# Reading a minibinder interface, substitution by substitution

The target is a chemoreceptor zinc-binding domain-containing protein from Alphaproteobacteria: MARIYPVTCKPIENRIHMMPDNNLVKQINDAIGAHGSWKIKLRTAINKGQSTQSVEDVRCDDKCAFGKWLHGSEIDPQTRNGVPYSVIKRLHAEFHICAADVLKRATSGDTSGAVELLEGDFSAKSEKLVRGLRKWKNESAVV

The starting design is a 63-residue minibinder: MKKLTKKELFKLAKEIFIQEQLKENGLKESEKNIVEKEIEKGMKFFPDYFIYKMKEKGYELKQ

The two are predicted to dock like this:
């Protein structure tokens, strides 16, 4: 007994080729908001000398919603093999490492070092990630 | 869909996003300046993101 599903039915192919990828664009826009606002979050931690998030959890680039999507199985092979994906994956990991370093300084009493890193290297990495996300979004929205 | 001038849209966006960030970060109104500065910077360097987010909220730029 064999069950044959119509493999040549094109709903998957049509979803990949014909739609502007609303899920991809949505994931990118949510990531811009989430990662673009991290400077406020880290400044808050510096001001309070504490955070509800652990340094190790912040360092992990696969625990945030975007990170789970980025490392998950939902991304099609063509996108996963593309340059924008590889660039964003690297920038996102670097962002999390730097954010964790700011938080570590903020919660271990090195307030001035936390501020210096936040306003310097972290701000540069955050801006680079958000610009990269915007570029990827704009390229994905064409047609 | 409510159509706003550029000035009206960014003024409203600033008000909305300040309040959302205060709530999300457990910040008091007295700490508004930290949030406001970062939002103003974001609007200066990434205005298209804010235009998009306002469109999701039902606001559109006039011609």
């Amino acid at each position: 007994m064999a069950r044959i599903y119509p493999v040549t039915c094109k709903p998957i192919e049509n979803r990949i080729h014909m739609m502007p990828d609303n899920n991809l664009v949505k994931q990118i826009n949510d990531a811009i908001g989430a990662h673009g606002s991290w400077k406020i979050k880290l400044r808050t931690a510096i001001n309070k000398g504490q955070s509800t998030q652990s340094v190790e959890d912040v360092r992990c680039d696969d625990k945030c919603a975007f990170g789970k999507w980025l490392h998950g199985s939902e991304i099609d092979p063509q996108t996963r093999n593309g340059v924008p994906y590889s660039v964003i994956k690297r920038l996102h990991a670097e962002f999390h490492i730097c954010a964790a370093d700011v938080l570590k300084r903020a919660t271990s009493g090195d307030t001035s070092g936390a501020v210096e890193l936040l306003e310097g290297d972290f701000s540069a990495k955050s801006e680079k990630l958000v610009r990269g996300l915007r570029k990827w979004k704009n390229e994905s929205a064409v047609v | 869909m409510k159509k706003l001038t550029k000035k009206e849209l960014f003024k409203l966006a600033k008000e909305i996003f300040i309040q959302e960030q205060l709530k999300e970060n457990g910040l008091k109104e007295s700490e508004k300046n930290i949030v406001e500065k970062e939002i103003e910077k974001g609007m200066k360097f990434f205005p298209d993101y804010f235009i998009y987010k306002m469109k999701e909220k039902g606001y559109e730029l006039k011609q």

All structures and binding outcomes here are computed predictions, and none is measured.

The site is helical and rich in positive charge. The binder's helices 1 and 2 and their connecting loop meet target Lys39, Ile40, Arg43, Thr44 and Lys48. Its next loop and helix 3 meet target Asn29, Ile32, Gly33, Val130, Arg131 and Arg134. Each mutant is made from the running best, initially the starting design, and its substitutions are kept only if it ranks better.

## 1. Leu27→Met

Binder Leu27, in the first loop, rests against target Thr44. Can methionine do that job?

The mutant ranks far worse and has no reliable predicted pose. Perhaps the flexible, unbranched side chain seats the loop less firmly than leucine does.

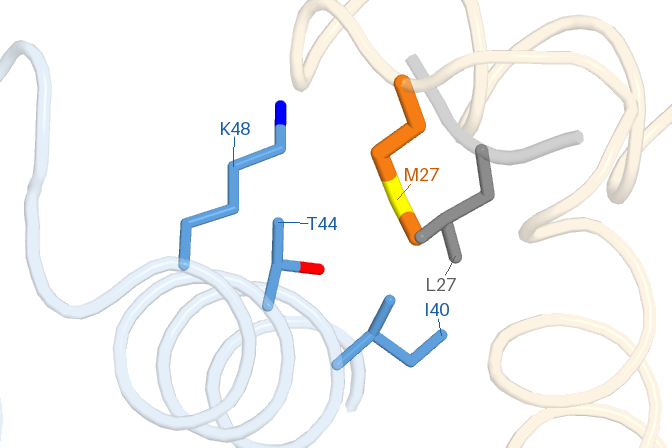
Leu27→Met, with the old side chain gray, the new one orange, and target Ile40, Thr44 and Lys48 blue. These views use one predicted model apiece and draw its polar contacts as dashes; the discussion ignores those that don't recur across predictions.

## 2. Gln21→Phe + Glu38→Leu

Binder Gln21 in helix 1 touches target Ile40. Binder Glu38 in helix 2 touches it too, and forms a salt bridge with target Lys39. What happens when both become hydrophobic?

The predicted effect is strongly negative. The binder cannot be placed with confidence, and the two substitutions cannot be judged separately.

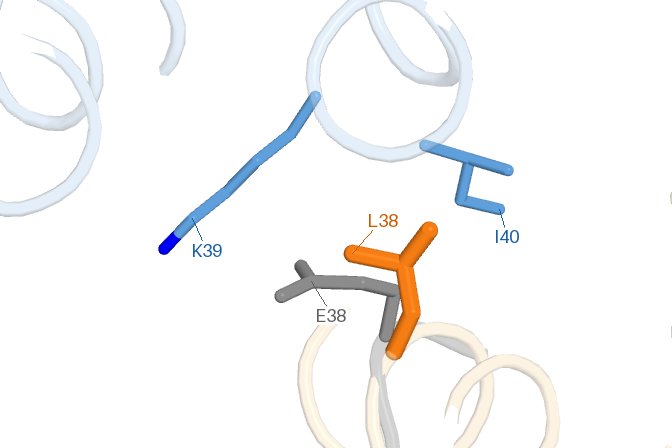
Glu38→Leu, laid onto the earlier pose, beside target Lys39 and Ile40.

## 3. Glu38→Ile

What if binder Glu38 alone changes, trading its salt bridge with target Lys39 for a branched hydrocarbon?

This mutant ranks better and becomes the running best. Ile38 still lies against target Lys39 and Ile40, while binder Lys41 no longer sits near the like charge of target Lys39. A good nonpolar fit, perhaps with less repulsion, seems to outweigh the salt bridge.

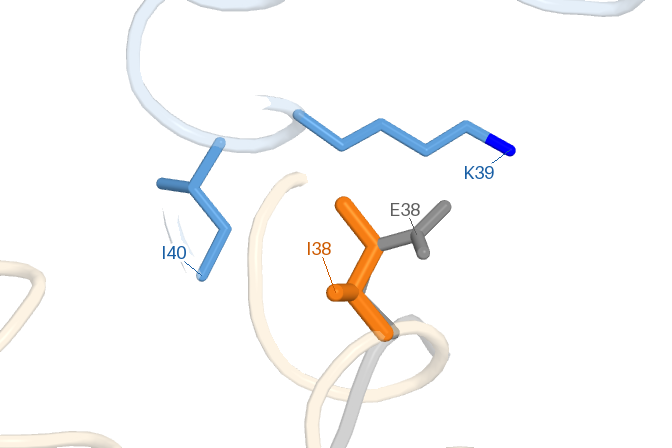
Glu38→Ile beside target Lys39 and Ile40.

## 4. Asp48→Phe

Binder Asp48, in helix 3, forms a salt bridge with target Arg134. How does trading charge for hydrocarbon fare here?

It ranks far worse. Phe48 finds no lasting contact, and binder Phe46 loses touch with target Arg131. The charge pair probably helps anchor this region.

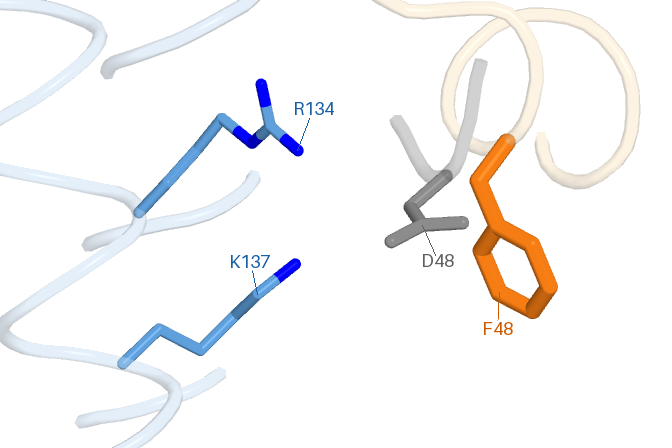
Asp48→Phe with target Arg134 and Lys137.

## 5. Ile34→Val

Binder Ile34, in helix 2, leans on target Arg43. Does removing one carbon matter?

The predicted effect is negative. Val34 still reaches that arginine, so the contacts offer no clear explanation, though valine may cover it less fully.

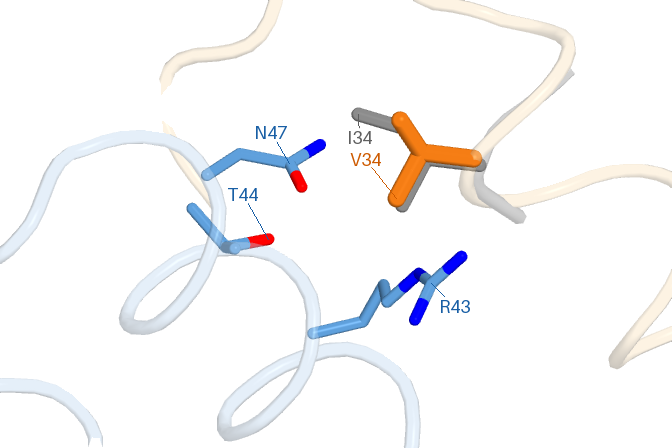
Ile34→Val near target Arg43, Thr44 and Asn47.

## 6. Leu27→Phe

How would an aromatic ring serve where binder Leu27 meets target Thr44?

The design ranks far worse, with no dependable pose. Together with the methionine result, this suggests that the loop needs leucine's shape as well as its hydrophobicity.

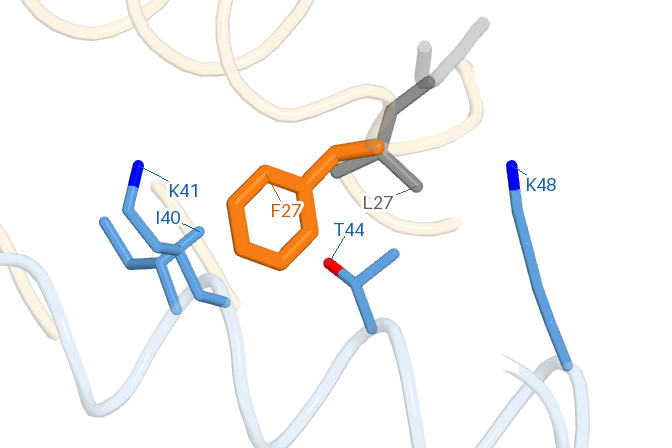
Leu27→Phe, laid onto the earlier pose, with target Ile40, Lys41, Thr44 and Lys48.

## 7. Val35→Tyr + Phe46→Val

Binder Val35 in helix 2 touches target Ile40, while binder Phe46 in the second loop spans target Val130, Arg131 and Arg134. What if the first grows and the second shrinks?

A large negative effect is predicted, and the complex becomes uncertain. Tyrosine might crowd target Ile40, but neither substitution is tested alone.

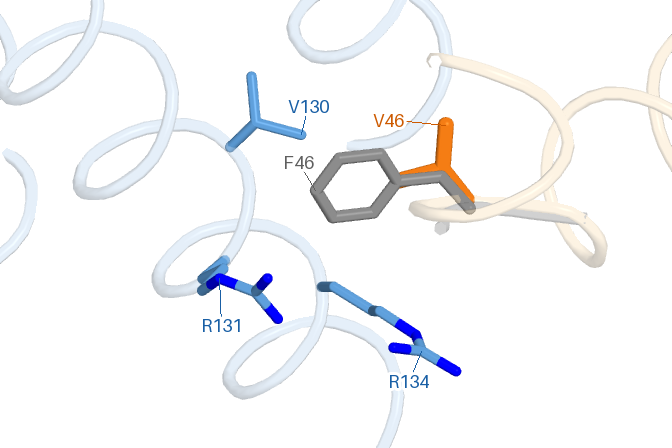
Phe46→Val, laid onto the earlier pose, near target Val130, Arg131 and Arg134.

## 8. Asn25→Tyr + Ile39→Met

Binder Asn25 in helix 1 contacts target Thr44, and binder Ile39 in helix 2 grazes target Ile40. What do longer side chains bring?

The pair ranks far worse. No trustworthy pose emerges, so the cause remains open.

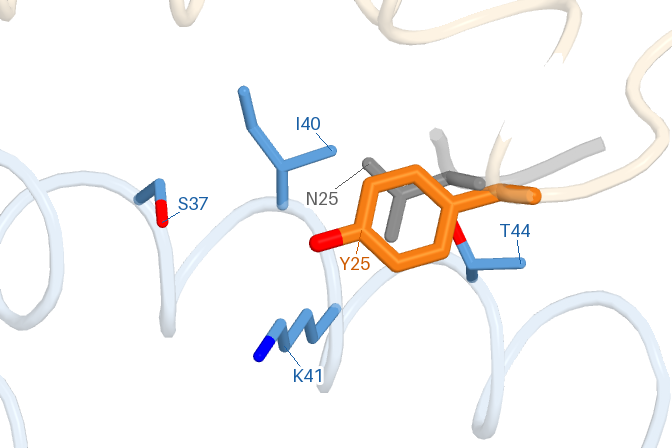
Asn25→Tyr among target Ser37, Ile40, Lys41 and Thr44.

## 9. Asn25→Ile + Tyr49→Thr

Binder Asn25 sits against target Thr44, and binder Tyr49 in helix 3 covers target Ile32 and Gly33. Can beta-branched residues take both places?

The predicted effect is sharply negative, leaving the binder's placement in doubt. Glycine exposes a flat patch of helix that may suit a ring, although either substitution could be responsible.

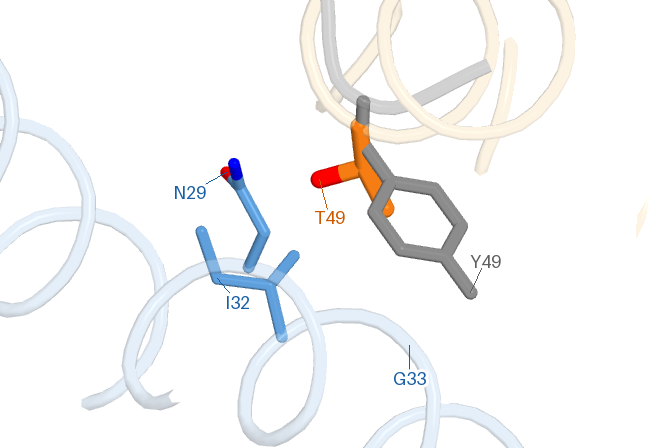
Tyr49→Thr facing target Asn29, Ile32 and Gly33.

## 10. Lys41→Arg + Phe45→Leu

In the binder's helix 2, Lys41 now has no stable partner, and Phe45 only brushes target Arg131 and Arg134. What follows when each keeps its character but changes shape?

The predicted effect is positive, and both substitutions join the running best. Arg41 forms a salt bridge with target Glu127, and both new side chains rest against that glutamate. Engaging an acid on this mostly basic surface plausibly helps, but the credit cannot be divided.

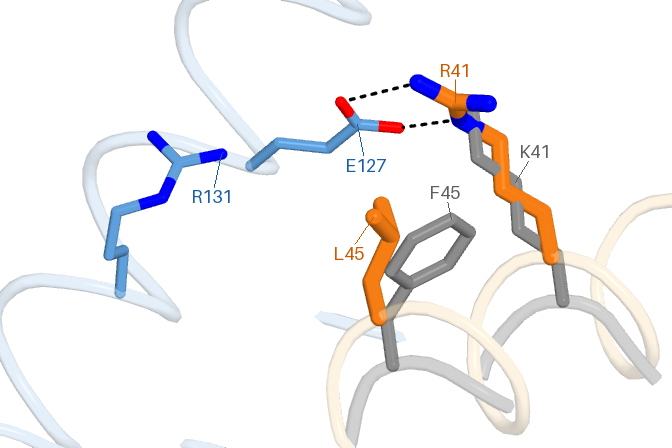
Lys41→Arg + Phe45→Leu with target Glu127 and Arg131.

## 11. Asn25→Lys + Tyr49→Leu

Binder Asn25 now skims target Ile40, Lys41, Thr44 and Lys48, while binder Tyr49 still covers target Ile32 and Gly33. How do a positive charge and an aliphatic chain compare?

They rank far worse, without a convincing pose. Repulsion from the target's lysines and loss of the ring are both possible causes.

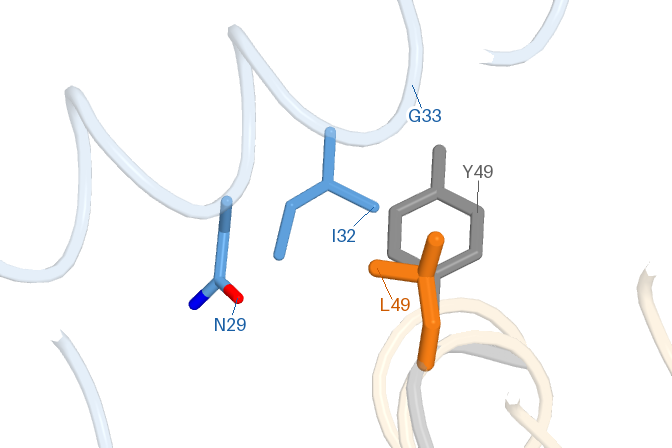
Tyr49→Leu, laid onto the earlier pose, beside target Asn29, Ile32 and Gly33.

## 12. Gly26→Asp

Binder Gly26, in the first loop, hydrogen-bonds through its backbone to target Lys48. What if it offers that lysine an acid?

The mutant ranks far worse. Asp26 does form the salt bridge, binder Glu31 gains a hydrogen bond to target Asn47, and binder Phe46 exchanges target Arg131 for Ile32. These contacts hardly explain the drop; the loop may need a backbone conformation that glycine adopts more easily.

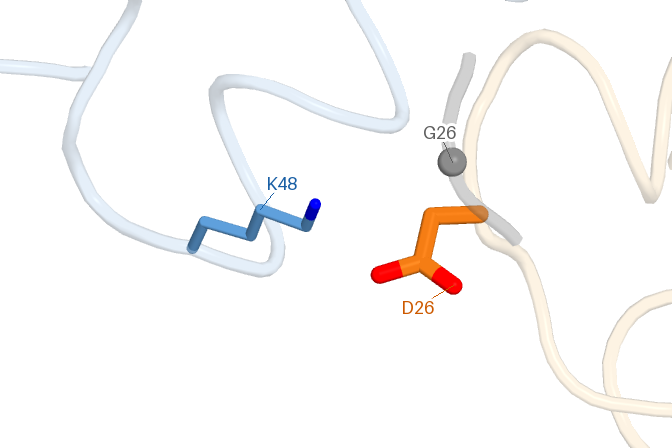
Gly26→Asp beside target Lys48.

## 13. Ile38→Leu

Binder Ile38 lies against target Lys39 and Ile40. Is its isomer interchangeable with it?

The predicted effect is large and negative. Leu38 touches the same residues, so the difference may lie in finer geometry, since isoleucine branches closer to the backbone.

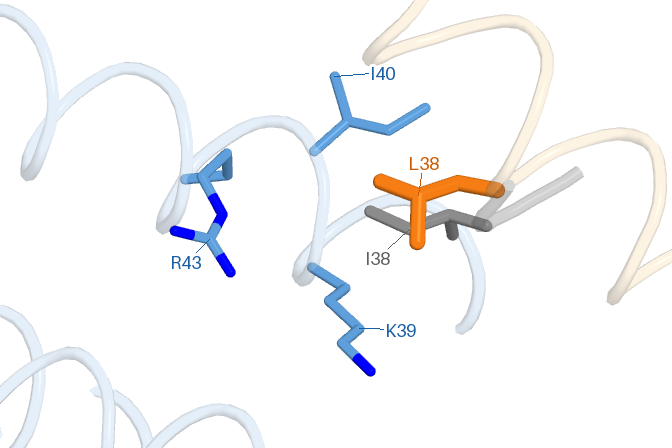
Ile38→Leu with target Lys39, Ile40 and Arg43.

## 14. Ile34→Tyr

What happens when binder Ile34, resting on target Arg43, becomes a ring with a polar tip?

It ranks worse. Tyr34 keeps that contact and hydrogen-bonds to target Glu119, and binder Glu31 engages target Arg43 and Asn47. However, binder Gly26 loses its bond to target Lys48, binder Phe46 leaves target Arg131 and Arg134, and binder Arg41 nears the like charge of target Arg131. The local gains seem to cost a better fit elsewhere.

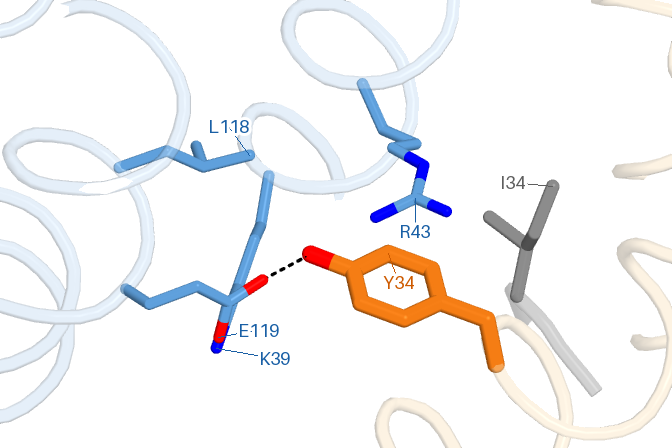
Ile34→Tyr, with the old binder laid onto the new pose, near target Lys39, Arg43, Leu118 and Glu119.

## 15. Leu27→Glu + Val35→Tyr

Binder Leu27 and Val35 meet target Thr44 and Ile40, respectively. How do more polar replacements fare?

This combination ranks far worse and yields no reliable complex. Both positions may prefer their original aliphatic shapes, though Val35→Tyr again comes with a second change.

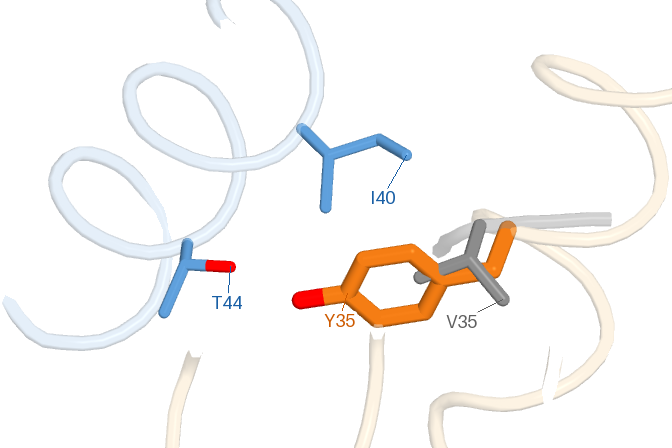
Val35→Tyr, laid onto the earlier pose, near target Ile40 and Thr44.

## 16. Ile38→Trp

Binder Ile38 presents a small nonpolar surface to target Lys39 and Ile40. What does a much larger one do?

Its predicted effect is strongly negative, and the pose is unresolved. Tryptophan is probably too bulky for a position sensitive even to leucine.

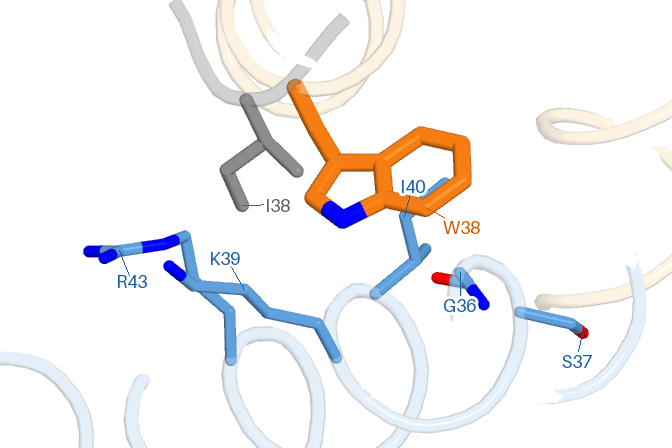
Ile38→Trp among target Gly36, Ser37, Lys39, Ile40 and Arg43.

## 17. Phe46→Ala

Binder Phe46 reaches from its loop to target Val130, Arg131 and Arg134. What if the ring is removed?

The mutant ranks better and takes over as the running best. Ala46 retains only target Arg134, and binder Gly26 loses its hydrogen bond to target Lys48. But binder Leu45 gains target Val130 and Arg131, and binder Tyr49 gains target Asn29. The smaller residue apparently lets its neighbours settle closer.

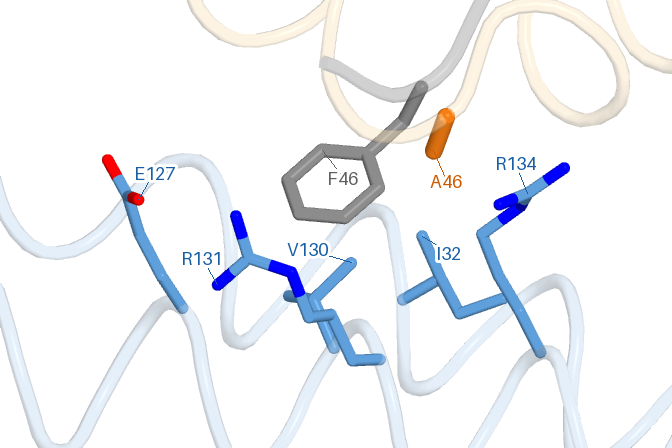
Phe46→Ala with target Ile32, Glu127, Val130, Arg131 and Arg134.

## 18. Ala46→Gly + Pro47→Arg

Binder Ala46 touches target Arg134, which binder Pro47, at the start of helix 3, only grazes. What comes of trimming one further and charging the other?

The result ranks far worse. Gly46 scarcely reaches target Arg134, and Arg47 has no consistent partner. Binder Leu45 loses target Val130 and Arg131, and binder Asp48 loses its salt bridge to target Arg134. Added backbone flexibility or charge repulsion could unsettle the region.

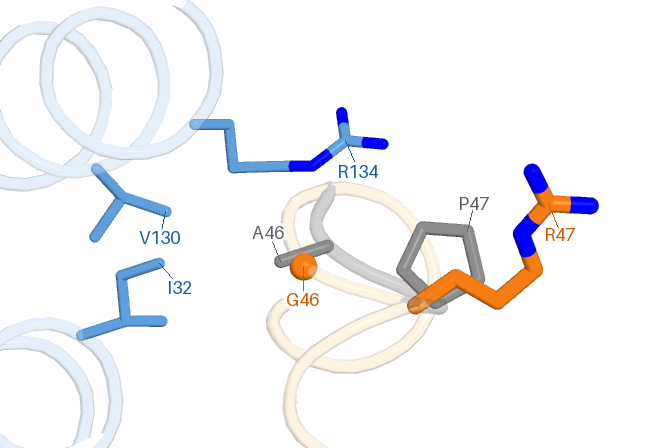
Ala46→Gly + Pro47→Arg near target Ile32, Val130 and Arg134.

## 19. Leu45→Tyr + Tyr49→Thr

Binder Leu45 contacts target Glu127, Val130 and Arg131, and its backbone hydrogen-bonds to target Arg134. Binder Tyr49 covers target Asn29, Ile32 and Gly33. What if one position gains a ring while the other loses one?

The predicted effect is negative. Tyr45 keeps the backbone bond and target Glu127 but loses Val130 and Arg131. Thr49 adds a hydrogen bond to target Asn29 but leaves Gly33, and binder Asn25 gains target Thr44. Lost packing at either position may outweigh these additions.

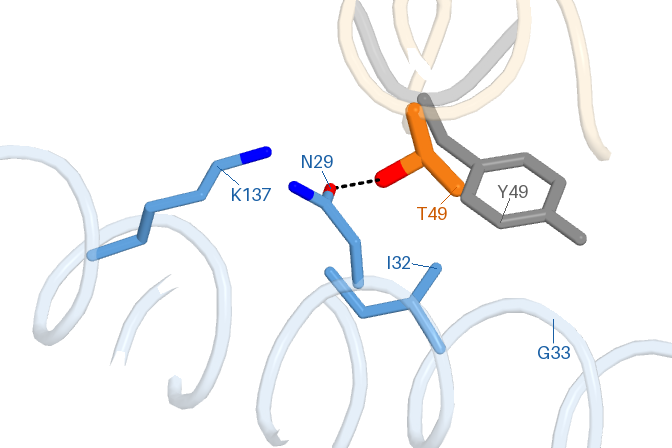
Tyr49→Thr with target Asn29, Ile32, Gly33 and Lys137.

## What this target wants

The overall best carries Glu38→Ile + Lys41→Arg + Phe45→Leu + Phe46→Ala. It ranks far better than the start and has a confidently predicted interface.

Its sequence is: MKKLTKKELFKLAKEIFIQEQLKENGLKESEKNIVEKIIERGMKLAPDYFIYKMKEKGYELKQ

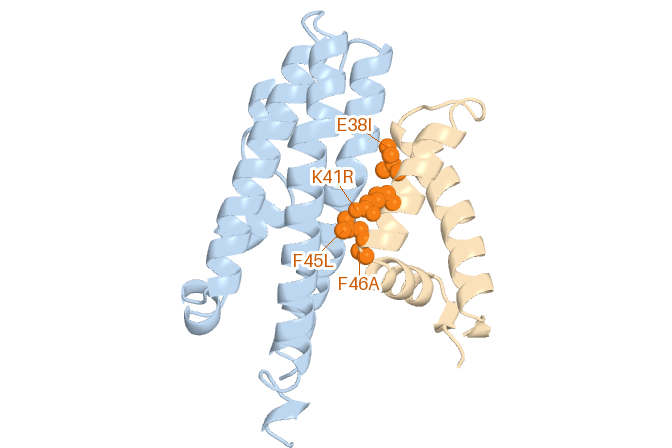
The final complex, with the target pale blue, the binder pale orange, and side chains that differ from the start as orange spheres.

Around target Lys39, Ile40, Arg43 and Thr44, the predictions favor precisely shaped aliphatic side chains: binder Leu27, Ile34 and Ile38. Binder Gln21, Asn25 and Val35 also surround target Ile40, though none is tested alone.

Across the rest of the site, they favor matched charges, with binder Arg41 at target Glu127 and binder Asp48 at target Arg134 and Lys137. Between these, a small binder Ala46 appears to let Leu45 reach target Val130 and Arg131. The rings of binder Tyr49 and Tyr52 together cover target Asn29, Ile32 and Gly33.

The predictions disfavor aromatic bulk at binder positions 27, 34, 38 and 48, aspartate in place of binder Gly26, and the glycine–arginine pair at binder positions 46 and 47. Even conservative substitutions can weaken predicted binding, and any new contact has to be weighed against the fit of the whole interface.